The starting design was a nanobody of 118 residues, set against the glycosyltransferase 2-like domain-containing protein of Methylobacterium tardum. It lay sideways on the target, using its framework as well as its CDR loops. No binding was measured; every structure and effect described here is a prediction.

Target sequence: MNTSGQTICLSMIVKNEAHCIRRCLDSVRPIIDHWVIVDTGSTDGTQDVIRSAMADLPGRLVERPWVDFAHNRSEALALARPHGTYSLIIDADDELVIPPGFTIPKLDIPSYSFTISDRHTEYARIQLVSNALSWC

Starting nanobody: QVQLVESGGGLVQPGGSLRLSCVASGFTFSDYTMNWFRQAPGKEREFVAGVRSVNGYRYYADSVKGRFTVSRDDAKNTVYLQMNSLKPEDTGVYYCKRRRRFSTDSLWGQGTQVTVSS

This is the structural model for those sequences.
């Protein structure tokens, strides 16, 4: 939690990402305060990896059927909304890139971009969204 | 040396109450969020309740909201969990855990056993 009492809740939707999700989760755990992950039907052990990787952080794993991206993303954001002033969005096959010495500033705009890596390329992408606004 | 010591567990009937304590030492307690987790036999550890360092904000798992109250006393380096209206599904070992951003932290206490049965 930064000095202004602002909090960050991880919000993810996942399916069959057991092979990569630990790298993703390890990259975000330094900055999140809570987590909500929605599994839409994994059969490859993804849930067990999530439970193990996140066992020491406040949060929950939620099972929901896949409908479409917009529906499932909106549902995951709604589930995360009570658990942070901002929600952090990242895909299971990405890794958040945090430079050494980074500290989280006071958050006062609707959204922020972070650098992410997909093993080959680093790029900036909107990853942090205010829970004071409706997102879809 | 850094330690977390949980106490206050026991055997209680459904509907009963218990108050858990976690006494911390060896670090600046007021810098850390303090969380309670529990682990039932054969299950993964799950979050129960927490209280943040900066504004004292308290937050709860849905399964305990309205029945449990978390609090902290920074002068005593202690976090508490008041558990009311206990149910058999609340049975497990209860652990406290400190949390601060950008910290890799493997510190756990030994836990305190709570058993809710008739």

Residues are numbered sequentially along each chain, not by an antibody scheme. In the binder's CDR3, Arg99, Arg101 and Phe102 engaged the target's stretch from Arg29 to Asp33. The binder's framework residues Phe37, Phe47 and Trp108 covered the target loop from Asp56 to Pro58. Each step was made on the best design so far, called the parent, and every replacement was in the binder.

The first step combined Arg52 to Gly, Phe102 to Arg and Asp105 to Glu. Arg52 had rested on the target's Thr7, and Asp105 had grazed its Asp56. Phe102 had shared a backbone hydrogen bond with target Pro30, its ring lying among that proline, Ile31, Ile104 and the target's own Phe102. In the prediction, this set was likely a major setback. No reliable pose emerged. A charge in that nonpolar patch was a plausible cause, though the replacements were not separated.

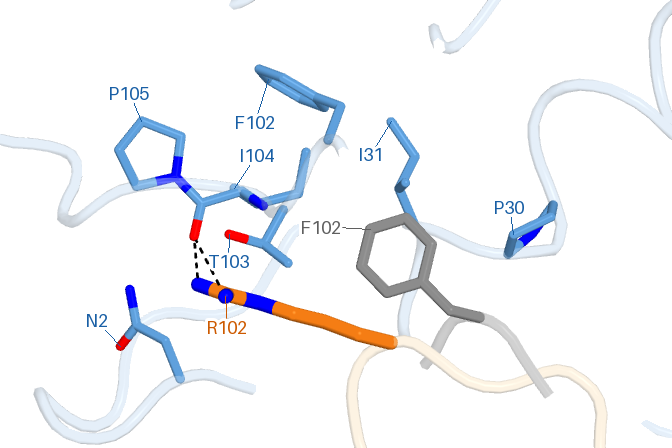
Phe102 to Arg near target Pro30, Ile31, Phe102 and Ile104, with the old side chain gray, the new one orange and target residues blue. In every panel, a dashed line is a polar contact in that particular model; only those that persist from model to model count as bonds in the text.

Next came Ser53 to Tyr, Tyr59 to Arg and Arg101 to Gly. Ser53 had no steady partner, and Tyr59 had leaned on target Pro58. Arg101 had hydrogen-bonded to the target backbone at Gln6 and Ile31, touched Ile31 and Ile104, and formed a salt bridge with Asp33. Predicted binding was severely impaired. The complex was left uncertain, perhaps partly because glycine could supply none of the arginine's side-chain contacts.

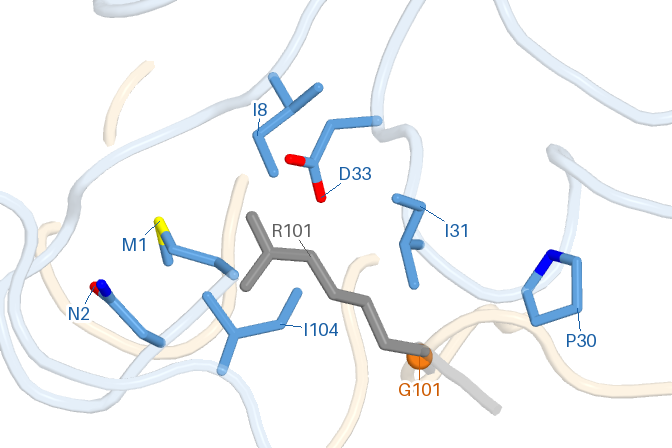
Arg101 to Gly, laid onto the parent's pose, near target Ile31, Asp33 and Ile104.

Asn35 to Ser shortened a CDR1 side chain that lay against target Pro58. On a quick computed pass, it seemed to hurt binding badly. The variant could not be placed with confidence; serine may have been too short to support the proline.

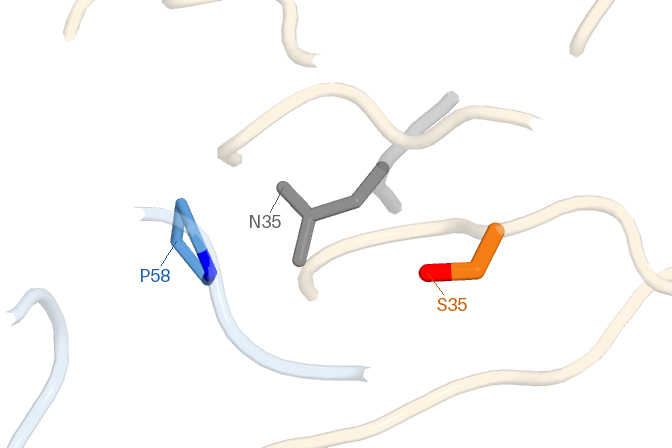
Asn35 to Ser beside target Pro58.

Thr33 to Val exchanged a hydroxyl for a methyl at a CDR1 position with no lasting target contact. Modelling made this a likely setback. The pose became doubtful, for reasons the contacts did not reveal.

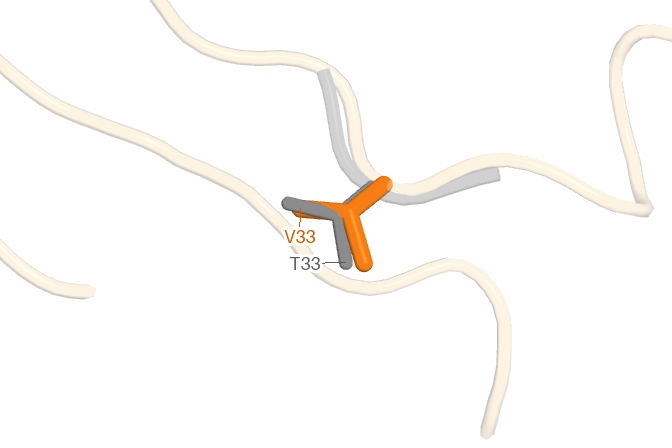
Thr33 to Val, with no target residue close enough to draw.

The following step joined Ser53 to Leu, Arg101 to Lys and Phe102 to Trp. It altered the uninvolved serine, the partner of target Asp33 and the ring beside target Pro30. Binding was predicted to be impaired. No dependable pose resulted, although charge and aromatic character were conserved, and no single replacement could be blamed.

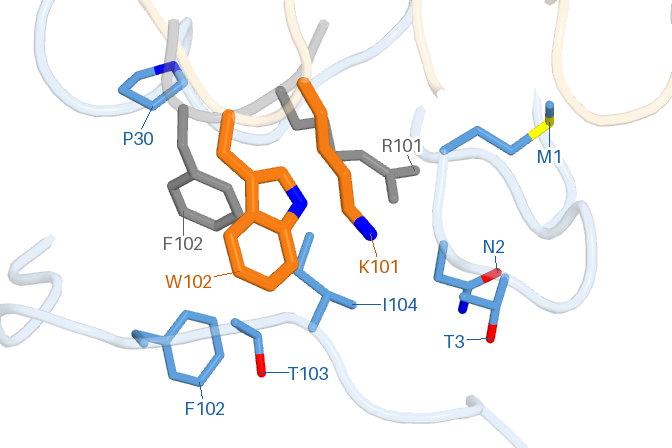
Phe102 to Trp and Arg101 to Lys, laid onto the parent's pose, near target Met1, Pro30, Phe102 and Ile104.

Tyr59 to Gly removed the CDR2 ring that leaned on target Pro58. The computed effect seemed binding-neutral, and the parent was kept. Glycine made no steady contact, but binder Arg52 left target Thr7 for the Gln6 backbone and a salt bridge with Asp33, while binder Tyr57 settled on Thr7. The binder's Phe102 lost touch with target Phe102 and Ile104. Gains and losses apparently balanced.

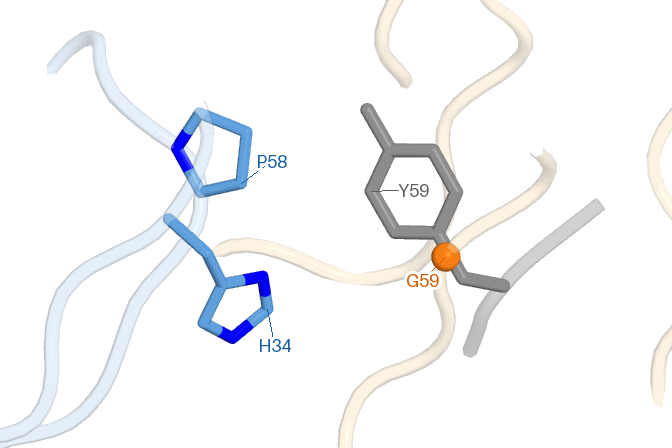
Tyr59 to Gly near target His34 and Pro58.

Arg52 to Ser, Arg99 to Phe and Phe102 to Asp were then made together. Besides the residues touching target Thr7 and the Pro30 patch, this changed Arg99, which hydrogen-bonded to the target backbone at Arg29 and Ile32 and lay along Leu57. The combination was likely a major setback for predicted binding. No credible pose remained. Lost hydrogen bonds and a carboxylate among nonpolar groups could each have contributed.

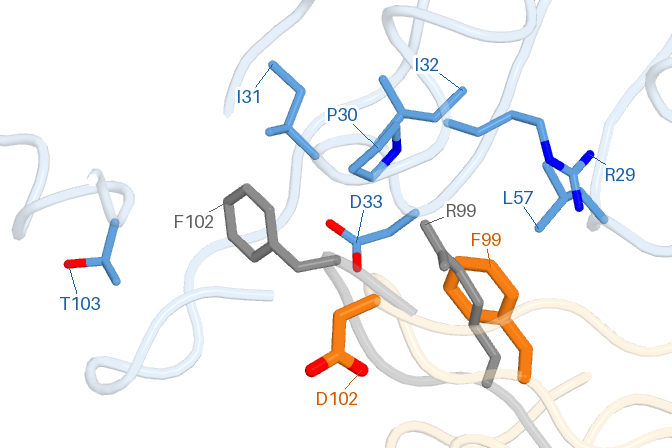
Arg99 to Phe and Phe102 to Asp near target Arg29, Pro30, Ile31, Ile32 and Leu57.

Phe102 to Met, made alone, put a flexible chain in place of the ring that met target Pro30, Ile31, Phe102 and Ile104. Modelled binding was impaired. The placement was uncertain, suggesting that the patch preferred the flat, rigid shape of a phenyl ring to hydrophobicity alone.

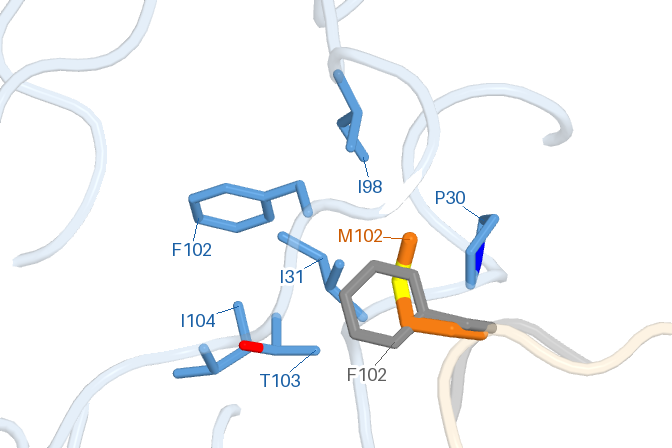
Phe102 to Met among target Pro30, Ile31, Phe102 and Ile104.

Tyr59 to Asn returned to the contact with target Pro58, now with a small amide. This seemed to help predicted binding, and the variant became the parent. Asn59 hydrogen-bonded to target His34, and binder Asp62 to target His83. As with glycine, binder Arg52 moved from target Thr7 to Asp33, Tyr57 took over Thr7, and the binder's Phe102 lost target Ile104. Since glycine had only broken even, the new bonds to the histidines may have supplied the advantage.

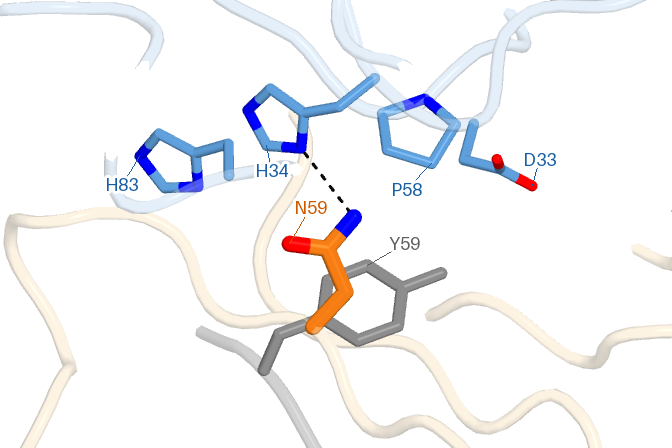
Tyr59 to Asn near target Asp33, His34, Pro58 and His83.

Asp105 to Ser removed a CDR3 charge that only brushed target Asp56. The calculation marked it as a likely setback. Serine brushed the same residue just as lightly, so the contacts offered no explanation.

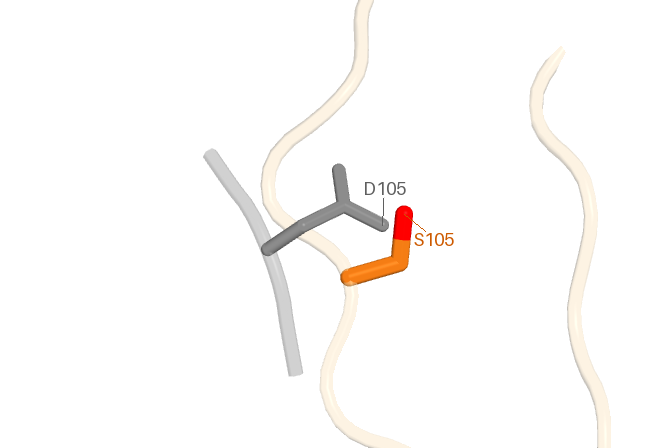
Asp105 to Ser, with no target residue near enough to be shown.

Asn59 to Trp placed a large indole where the amide had bonded to target His34. Expected binding was greatly impaired. No trustworthy pose was found. The site had accepted tyrosine, but tryptophan probably gave up the hydrogen bond while adding more bulk than would fit.

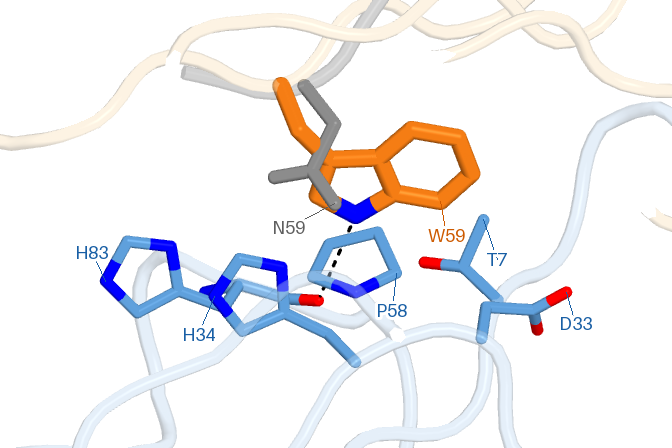
Asn59 to Trp near target Thr7, His34, Pro58 and His83.

Arg99 to Leu substituted a short hydrocarbon for the side chain that touched target Leu57 and bonded to the backbone of Arg29 and Ile32. It seemed to hurt predicted binding sharply. The pose was unresolved; leucine might suit Leu57, but its side chain cannot donate hydrogen bonds.

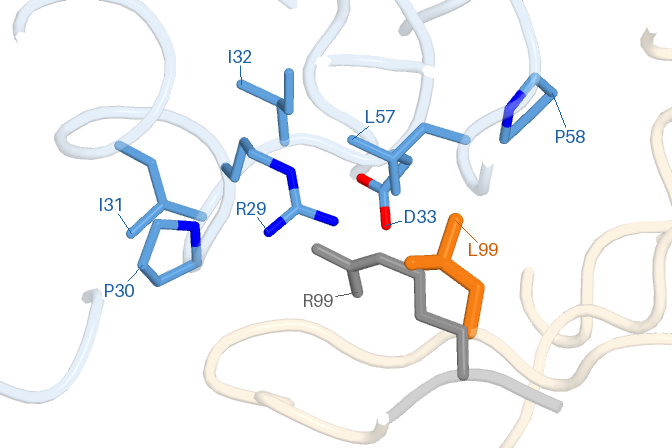
Arg99 to Leu near target Arg29, Ile32 and Leu57.

Arg99 to Tyr offered the same target backbone and Leu57 a ring with a hydroxyl. This was modelled as a likely major setback. Again no firm pose appeared. A single hydroxyl on a rigid ring presumably could not stand in for a guanidinium group, which can reach and bridge neighboring carbonyls.

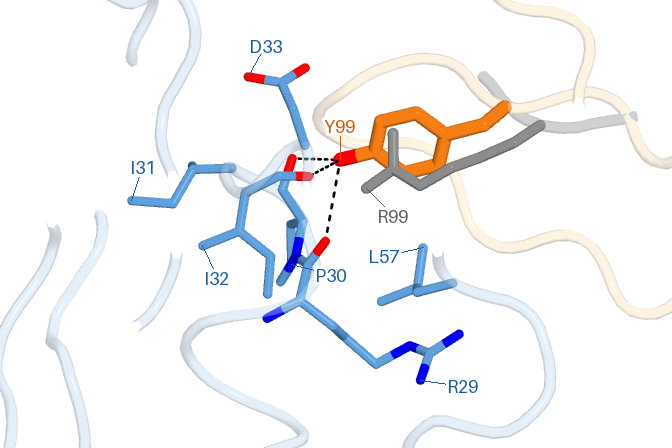
Arg99 to Tyr near target Arg29, Ile32 and Leu57.

Arg101 to Lys was next made alone. In this parent, the arginine paired with target Asp33 and touched Ile104. Predicted binding was improved, and lysine was carried forward with Asn59. It kept the salt bridge, hydrogen-bonded to the target's Ile31 backbone, and lay against Met1, Pro30 and Ile31. The slimmer chain apparently fitted this nonpolar surface better while still delivering a charge.

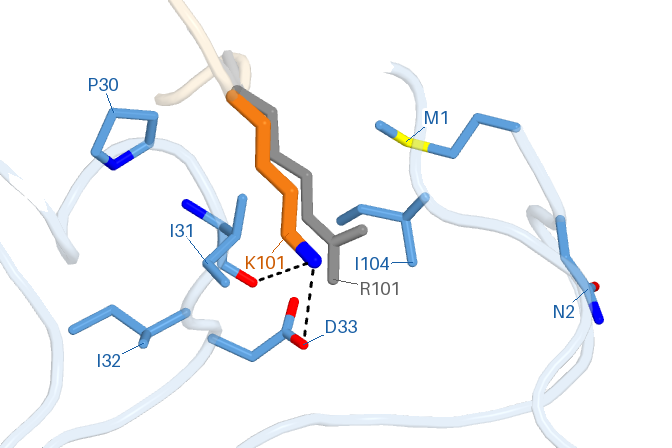
Arg101 to Lys near target Met1, Pro30, Ile31, Asp33 and Ile104.

Tyr57 to Phe took the hydroxyl from the CDR2 ring resting on target Thr7. By computation, it seemed to hurt binding. The ring stayed on Thr7 and binder Asn59 gained contact with target His34, which left the decline unexplained.

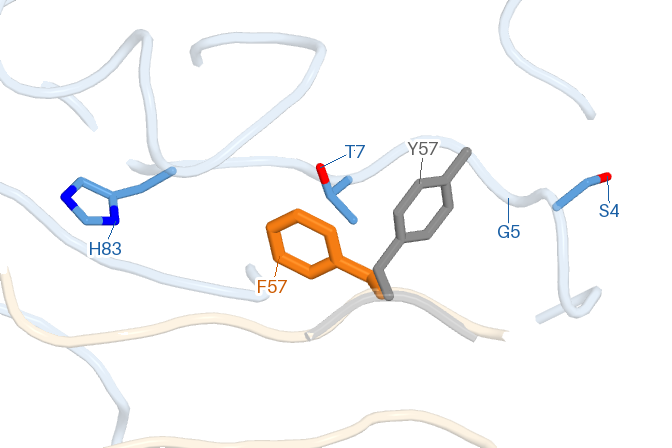
Tyr57 to Phe near target Thr7 and His83.

Another step combined Tyr57 to Ile, Arg99 to Trp and Phe102 to Leu. The old residues had engaged, respectively, target Thr7, the backbone at Arg29 and Ile32, and the surface of Pro30 and Ile31. The prediction pointed to a major setback. No convincing pose survived. Earlier steps made the loss of Arg99 a strong suspect, although the other replacements may have added to it.

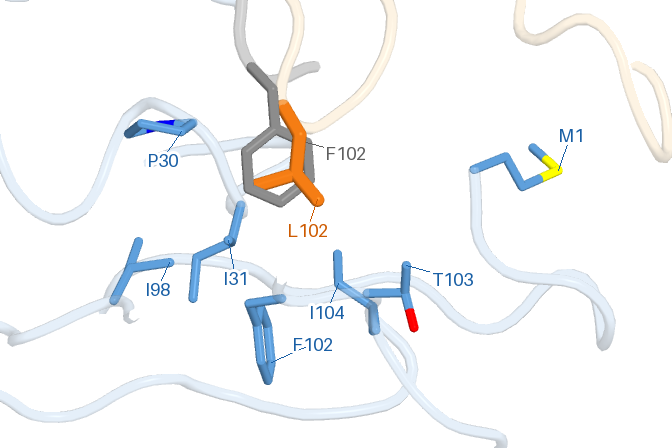
Phe102 to Leu near target Pro30, Ile31, Phe102 and Ile104.

Lys101 to Leu removed the amine that bonded to target Asp33 and the Ile31 backbone, shortening a chain that touched Met1, Pro30 and Ile31. Computed binding was impaired. Leucine retained only the nonpolar contacts with Met1 and Ile31, which apparently did not repay the lost polar bonds in this parent.

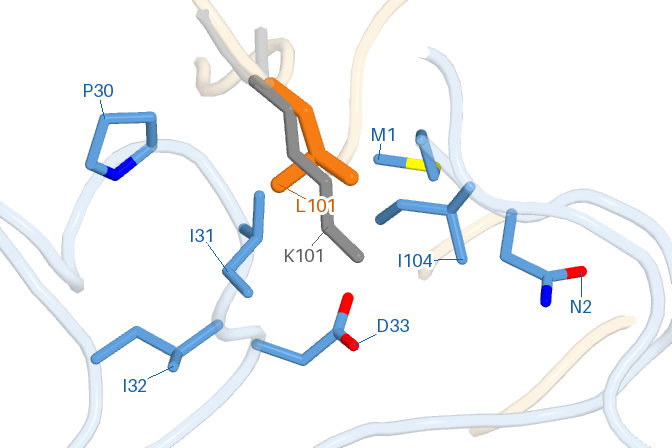
Lys101 to Leu near target Met1, Pro30, Ile31 and Asp33.

Tyr57 to Phe and Lys101 to Leu were then combined with Lys97 to His. Tyr57 had rested on target Thr7, Lys101 had paired with Asp33, and Lys97 had scarcely reached Asp56. Together they seemed to help predicted binding, and all were kept. His97 hydrogen-bonded to the target's Asp56 backbone, Phe57 spread across Thr7, His83 and Gly84, and Leu101 touched only Ile31. Binder Phe37 shifted from target Asp56 to Pro58, and Asn59 nestled against His34 and His83. The phenylalanine and leucine had each fared worse alone, so His97 may have reseated the binder in a way that suited them, but it was never tested by itself.

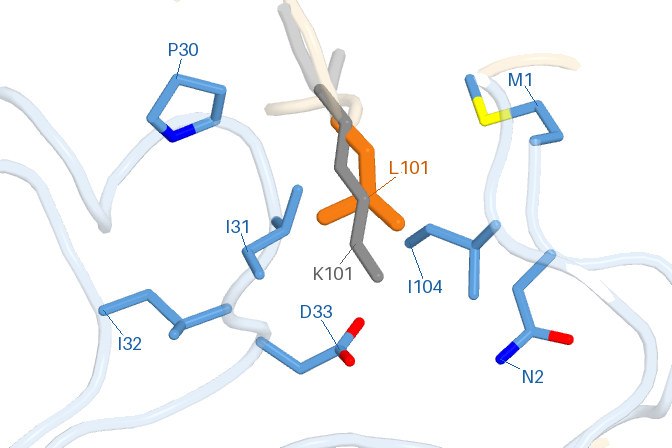
Lys101 to Leu, one of this step's replacements, near target Met1, Pro30, Ile31 and Asp33.

This variant was the best overall, with a confidently modelled interface and far better predicted binding than the start. It differed from the start by Phe57, Asn59, His97 and Leu101.

Final nanobody: QVQLVESGGGLVQPGGSLRLSCVASGFTFSDYTMNWFRQAPGKEREFVAGVRSVNGFRNYADSVKGRFTVSRDDAKNTVYLQMNSLKPEDTGVYYCHRRRLFSTDSLWGQGTQVTVSS

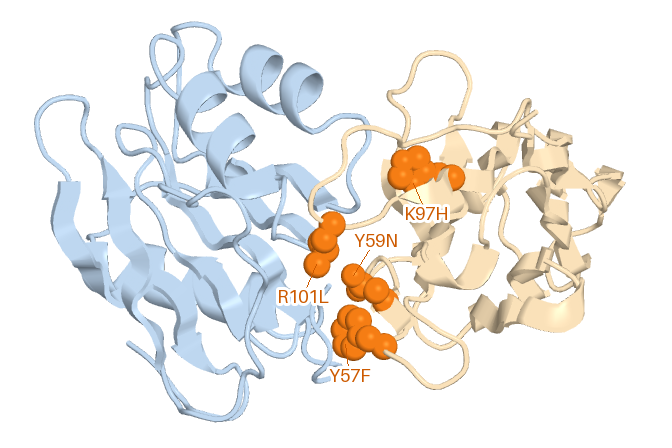
The whole final complex, with the target pale blue, the binder pale orange and the side chains that differ from the start as orange spheres.

For this target, the predictions favored a CDR3 anchored by arginine at 99, bonding to the target backbone at Arg29 and Ile32, and phenylalanine at 102, filling the nonpolar patch around target Pro30 and Ile31. They favored a small polar side chain at binder position 59 for target His34 and His83, a ring at 57 over Thr7, and a positive partner for Asp33, finally supplied by binder Arg52. Framework aromatics covered target Asp56 to Pro58, with binder His97 bonding to that loop's backbone. Lysine was preferred at binder position 101 among single replacements; leucine there and phenylalanine at 57 were favored only together and alongside His97. The predictions argued against hydrophobic or aromatic residues at 99, giving up phenylalanine at 102, tryptophan at 59 and serine at 35. They also cautioned against treating the binder's Thr33 and Asp105 as free to change merely because they made little or no contact.